Scientist: Which surface of the target does the binder cover?

Colleague: The target is a DUF1652 domain-containing protein from an unclassified Pseudomonas. The binder covers its N-terminal tail, the helix that follows, and a neighbouring helical stretch further along the chain. All structures and outcomes here are predicted, not measured.

Scientist: The target sequence is MFLSALELRNIIESSFLPKRCQCTLSPELSMTVKVYADSQTDNLDLFVTGIDASGLNGCREINELVAQLRTRQHQPHPMDFQPQPRMSKAL

The starting binder, an 86-residue minibinder and our first reference, is SNEEEEDNLILYAYARLLRAKSEEERIEVFRRLFREVGKKKEVSEEVVRRFYNEFLKETGGKYRVSFDEFLSIMRPLVRIFKEELQ

Predicted complex (target, then binder):
Amino acid sequence: MFLSALELRNIIESSFLPKRCQCTLSPELSMTVKVYADSQTDNLDLFVTGIDASGLNGCREINELVAQLRTRQHQPHPMDFQPQPRMSKAL
Amino acid sequence: SNEEEEDNLILYAYARLLRAKSEEERIEVFRRLFREVGKKKEVSEEVVRRFYNEFLKETGGKYRVSFDEFLSIMRPLVRIFKEELQ
Repeated sequence: MFLSALELRNIIESSFLPKRCQCTLSPELSMTVKVYADSQTDNLDLFVTGIDASGLNGCREINELVAQLRTRQHQPHPMDFQPQPRMSKAL
Repeated sequence: SNEEEEDNLILYAYARLLRAKSEEERIEVFRRLFREVGKKKEVSEEVVRRFYNEFLKETGGKYRVSFDEFLSIMRPLVRIFKEELQ
């Protein structure tokens, strides 16, 4: 089974609840994620661009992405996504 | 692996849950998930509603939670469900 673009965006956006999150996806599968600091203003808590969404079809991949994004919260300026070394257990 | 397959089934259930517009539709998401993980054509309504209510208890009545929270709740529930099939 594969996730549609709409399903993938909904999953990513809901991963930051209760904060408002906007996730967009280009035709080239480049993803941008904005997480807003509060509901009353457009102040950002996170603004990451250039996420490669082409392999986000499973739980592991999505969990890894969300974990990396959470470590980058409180970075309101646009930043290109730089994947960290894999967080999976050795062996 | 079976665990990775189950996690993917939980992911797809989460996607369906986000789109559900009624309690009946949310229960149907759980019914489908438990049929899939149990590899059964049918699952008793009593079982489905019991696990749905356990999920709601864990979330304080909220059905829109983050995926990592959903996964952390649903992994044990799926395990318990599968043990009850034995």

Would S66E, in the binder's loop before helix 4, be predicted to bind better or worse?

Colleague: Far worse. Serine rests against target S15, whereas glutamate forms a salt bridge with target R70 instead. That pairing apparently cannot make up for putting a long, charged side chain in a close-fitting spot.

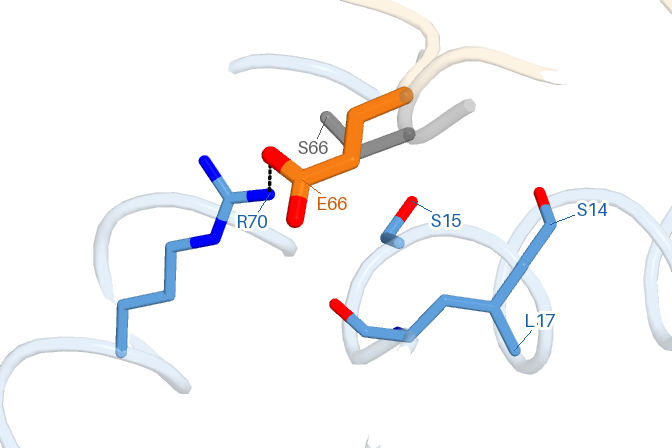
S66E beside target S14, S15, L17 and R70, with the old side chain gray, the new one orange and target residues blue. Throughout, dashed lines are the polar contacts of just the one model drawn; the text goes by what most predictions agree on, which may be fewer bonds.

Scientist: Does V65Q, next door, raise, lower or preserve predicted binding?

Colleague: It roughly preserves it. Valine only grazes target S14 and L17, and glutamine only S14, so this side chain probably contributes little. Binder L11 loses contact with target C59 at no evident cost. We keep valine.

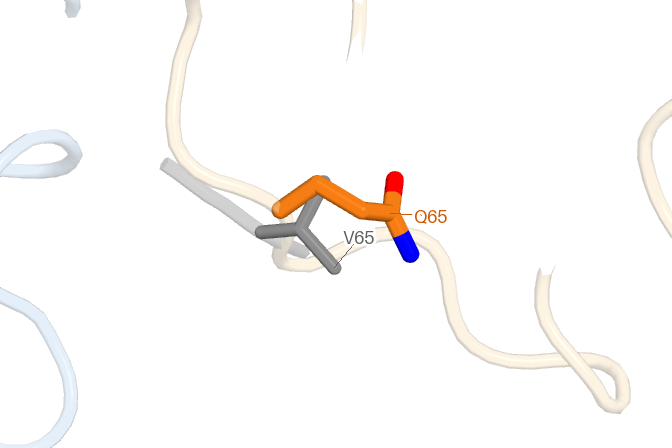
V65Q, with no target residue close enough to be drawn.

Scientist: Does Y14W, in helix 1, leave the modelled affinity intact?

Colleague: No, it drops. Tyrosine lies against target I11, and tryptophan reaches N10 too. Binder E4 gains packing with target R60, but binder L11, Y12 and L18 lose their contacts with target I62, M1 and I11, respectively. The larger ring may disturb how the helix sits.

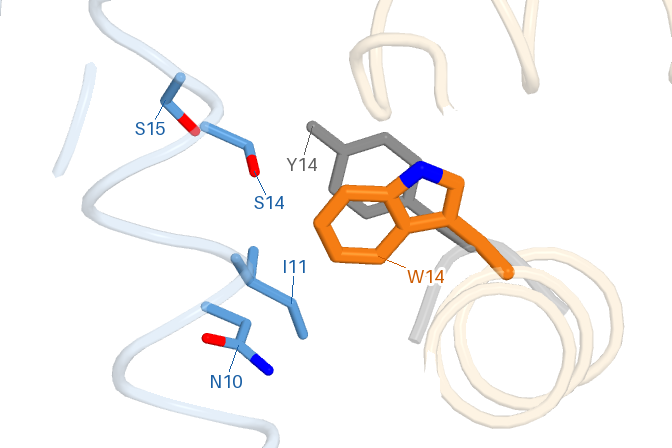
Y14W beside target N10, I11, S14 and S15.

Scientist: Would D7E, earlier in that helix, likely compromise the hold?

Colleague: Yes, the predicted hold weakens. Aspartate and glutamate carry the same charge and both lie against target C59, so the contacts don't explain it.

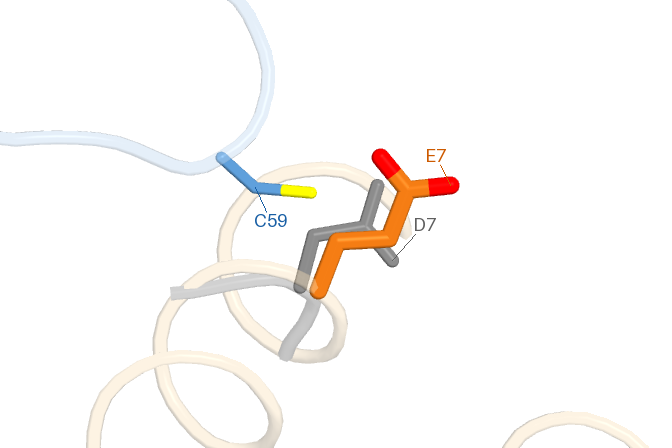
D7E beside target C59.

Scientist: Quick check on D7G+F67N: predicted gain, loss or wash?

Colleague: A large loss, with no reliable bound arrangement. Binder D7 and F67, the latter in helix 4, both touch target C59 in the reference, and F67 also meets N63. Glycine can loosen a helix and asparagine gives up an aromatic surface, so either could be responsible.

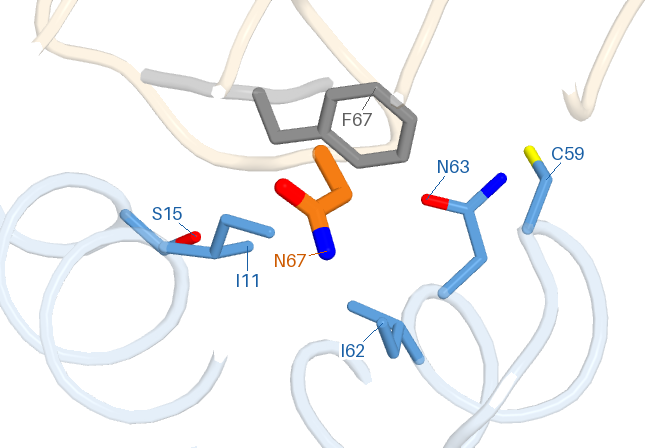
F67N, laid onto the earlier design's pose, beside target I11, S15, C59, I62 and N63.

Scientist: Is A15I+E36G expected to bind better or worse than the reference?

Colleague: Far worse, and the model cannot place the binder confidently. Binder A15 sits against target E7, where isoleucine may be too bulky. Binder E36 has no lasting target contact, but glycine there could destabilize helix 2, so the blame stays unassigned.

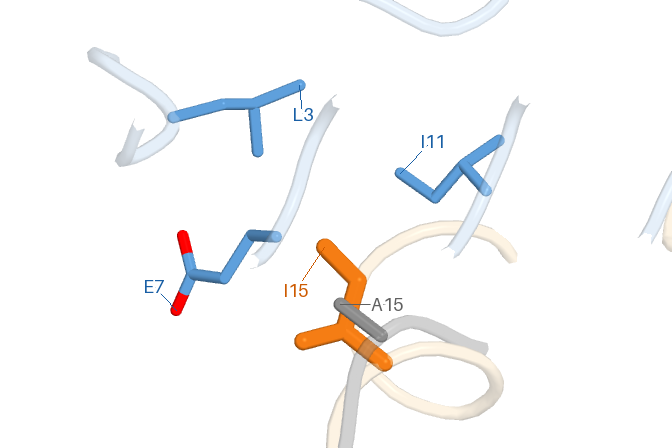
A15I beside target L3, E7 and I11.

Scientist: What does A15D+S66L do to predicted binding?

Colleague: It lowers it sharply, again leaving the docking uncertain. Aspartate brings a negative charge to where alanine meets target E7, and leucine adds bulk where serine meets target S15. Repulsion and crowding are both plausible, and this variant cannot separate them.

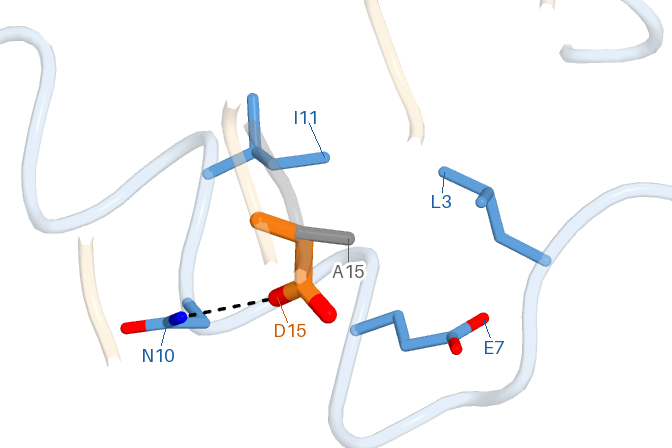
A15D beside target L3, E7, N10 and I11.

Scientist: Is the computed affinity intact with L11G?

Colleague: No, it falls steeply, and no convincing complex emerges. From helix 1, the leucine nestles among target I11, G58, C59 and I62. Glycine presumably leaves that hydrophobic patch unfilled and makes the helix more flexible.

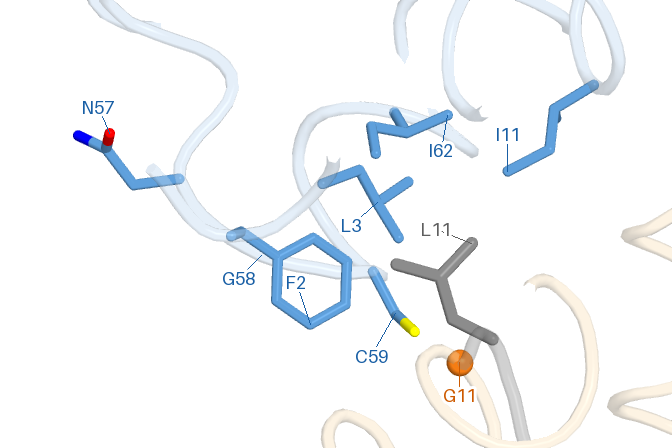
L11G beside target F2, L3, I11, G58, C59 and I62.

Scientist: Would D68L, in helix 4, compromise the modelled hold?

Colleague: Yes, it loosens. Aspartate forms a salt bridge with target R70, while leucine merely brushes R70 and N63. Binder Y14 gains a hydrogen bond to target S14, but binder L18 loses S14 and binder S66 loses target S15. This polar edge seems to prefer an acid.

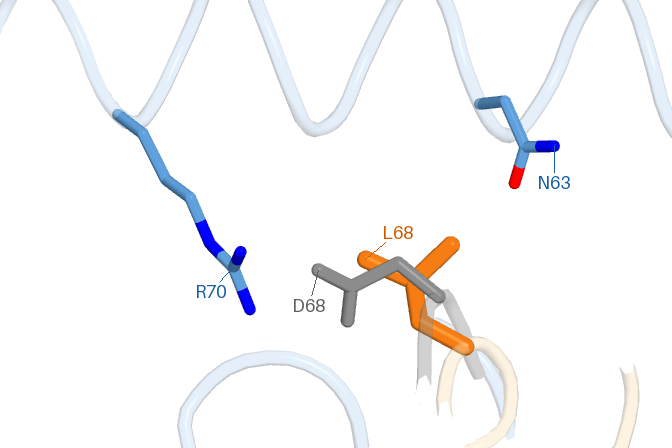
D68L beside target N63 and R70.

Scientist: And R64I, in the loop: gain, loss or wash in the predictions?

Colleague: A gain, so it becomes the reference. Arginine skims target S14 and L17, and isoleucine skims only L17. A compact hydrophobic group may be a better neighbour for that leucine, though such light contact explains little.

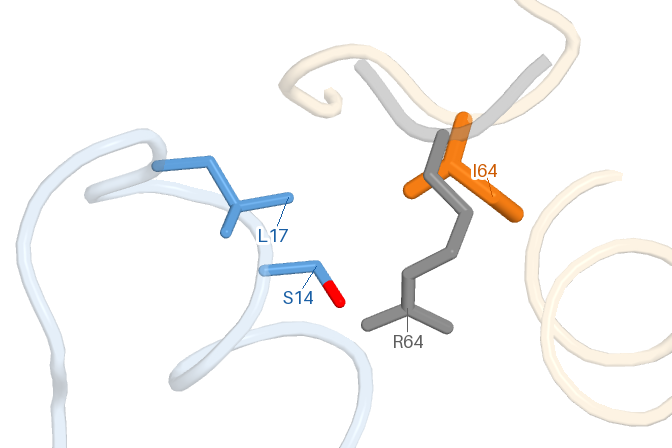
R64I beside target S14 and L17.

Scientist: Would L11F be predicted to bind better or worse than this reference?

Colleague: Far worse, with no dependable placement of the binder. Phenylalanine is hydrophobic too, but its rigid ring probably cannot fit where leucine sits among target I11, G58, C59 and I62. Taken with glycine, this suggests a site selective for size and shape.

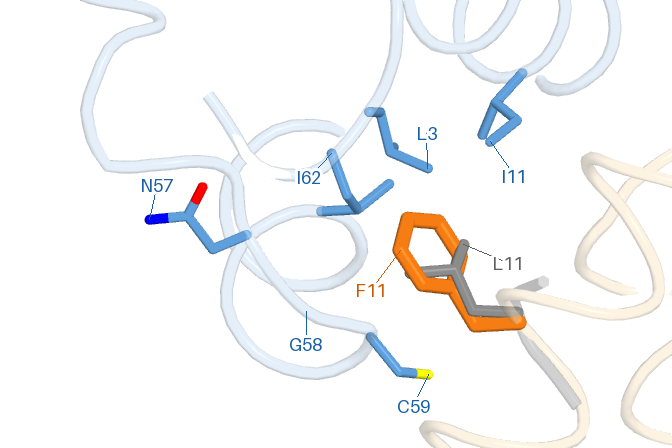
L11F beside target L3, I11, N57, G58, C59 and I62.

Scientist: Does L18K+S66A raise, lower or preserve computed binding?

Colleague: It lowers it greatly. Binder L18, in helix 1, covers target N10, I11 and S14, while lysine retains only N10. Alanine loses serine's contact with target S15 and just grazes S14. Uncovering the hydrophobic I11 looks costly, but neither change is isolated.

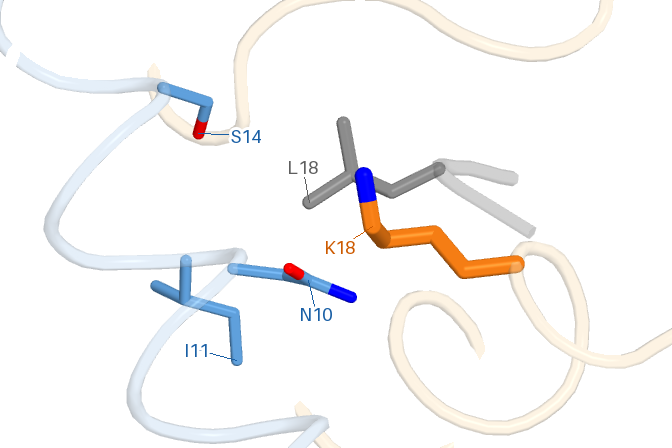
L18K beside target N10, I11 and S14.

Scientist: Does L9K+R19Q, both in helix 1, leave predicted affinity intact?

Colleague: It actually increases, and both changes enter the reference. Binder position 9 has no steady contact with either side chain. Glutamine gives up arginine's salt bridge and packing with target E7, and only brushes L6, E7 and N10, while binder Y12 gains contact with target F2. The bridge appears dispensable here, but neither change can take the credit alone.

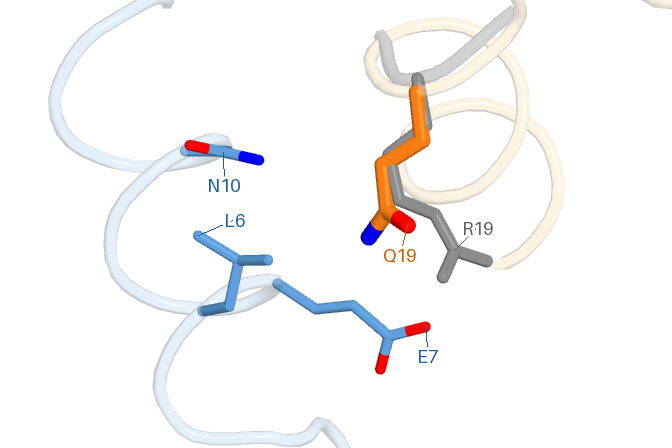
R19Q beside target L6, E7 and N10.

Scientist: Would A15V likely compromise the hold?

Colleague: Yes, it is predicted to weaken. Valine touches target E7 and I11, as alanine does in this reference. However, binder L11 loses target I11, and binder Y12 loses target F2 and a hydrogen bond to the target's N57 backbone. The branched side chain may wedge the helix away, consistent with the variants carrying isoleucine or aspartate here.

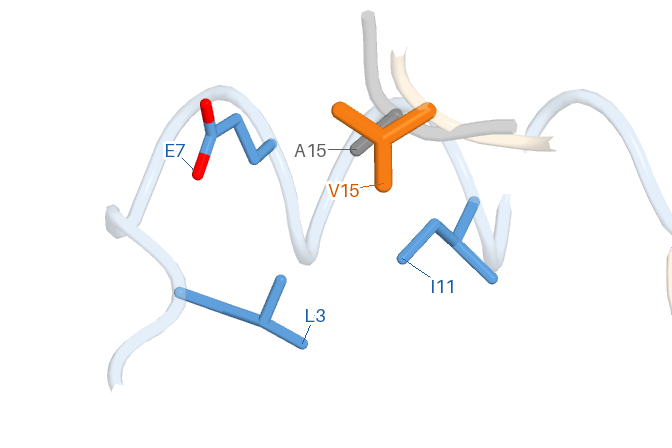
A15V beside target L3, E7 and I11.

Scientist: Quick check on E4F, near the start of helix 1: modelled gain, loss or wash?

Colleague: A loss. Glutamate forms a salt bridge with target R60, and phenylalanine finds no stable partner. The missing charge pair is the likely cause.

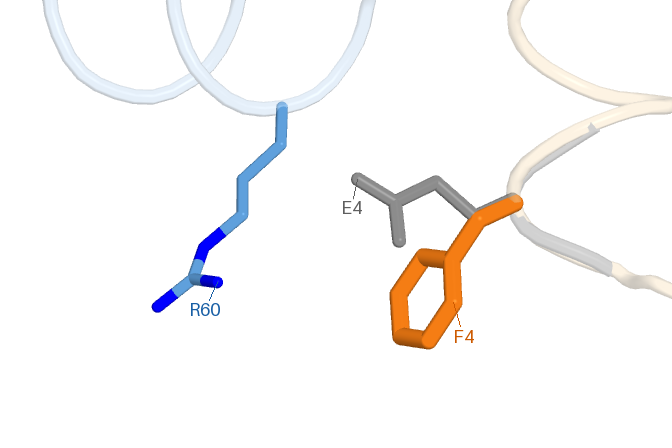
E4F beside target R60.

Scientist: Is E4Y+I64M expected to bind better or worse than the reference?

Colleague: Far worse. Tyrosine leans on target R60 but cannot form the salt bridge. Methionine, like isoleucine in this reference, only grazes target S14 and L17. The lost bridge fits the E4F result, though methionine may add to the damage.

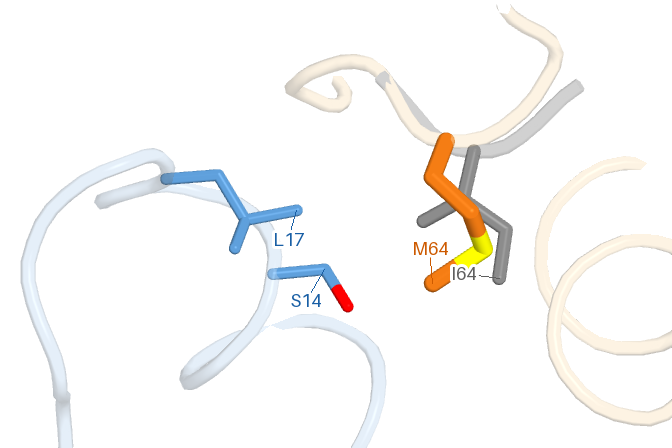
I64M beside target S14 and L17.

Scientist: Does S66P raise, lower or preserve predicted binding?

Colleague: It raises it, and joins the reference. Proline keeps serine's contact with target S15 and adds L17, and the backbone of binder F67 gains a hydrogen bond to S15. Binder Y12 loses target F2, and F67 loses target N63. Proline may fix the loop in a suitable shape just before helix 4, which glutamate, leucine and alanine would not.

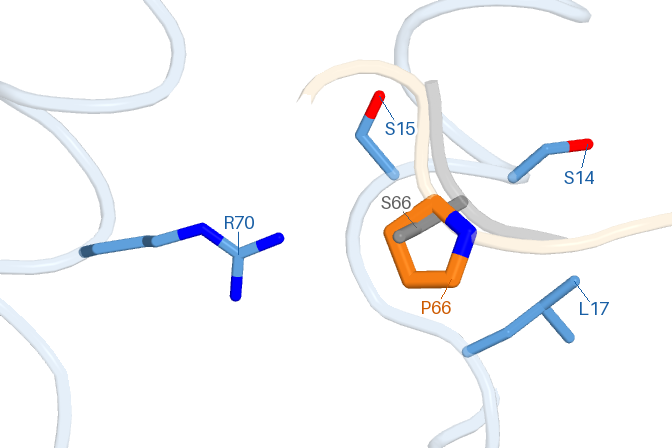
S66P beside target S14, S15, L17 and R70.

Scientist: Which design comes out best overall?

Colleague: The one carrying L9K+R19Q+R64I+S66P. It is predicted to bind far better than the start, with a confidently modelled interface.

Its sequence is SNEEEEDNKILYAYARLLQAKSEEERIEVFRRLFREVGKKKEVSEEVVRRFYNEFLKETGGKYIVPFDEFLSIMRPLVRIFKEELQ

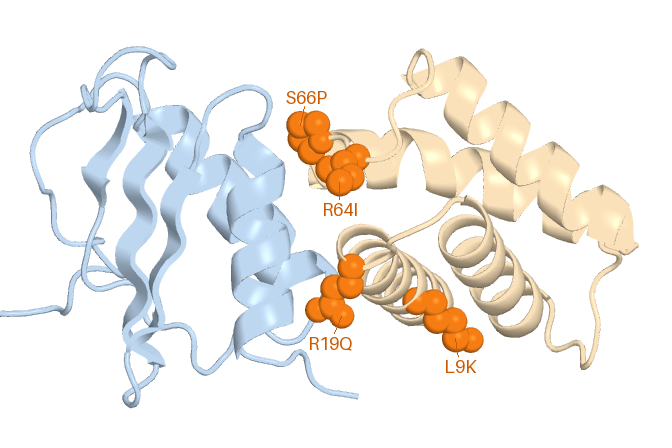
The whole final complex, with the target pale blue, the binder pale orange and side chains that differ from the start as orange spheres.

Scientist: So what does this target want from a binder?

Colleague: The predictions favor a closely fitted helix 1, with leucine at binder position 11 against target I11, G58, C59 and I62. Beside it they favor a small alanine at 15, tyrosine over tryptophan at 14, and aspartate over glutamate at 7. Binder L18 and F67 look worth keeping, though they change only in paired variants. Binder N8 and Y12 bond to the target's backbone and binder L71 meets target C59, but these go untested.

At the edges, the predictions favor acids at binder positions 4 and 68, facing target R60 and R70. In the loop they favor isoleucine at 64 and proline at 66, against target L17 and S15. They disfavor emptying or overfilling the hydrophobic centre, or trading those acids for hydrophobic groups. A salt bridge alone is no guarantee: the variant gaining one at 66 is predicted to bind far worse, and the one losing it at 19, better.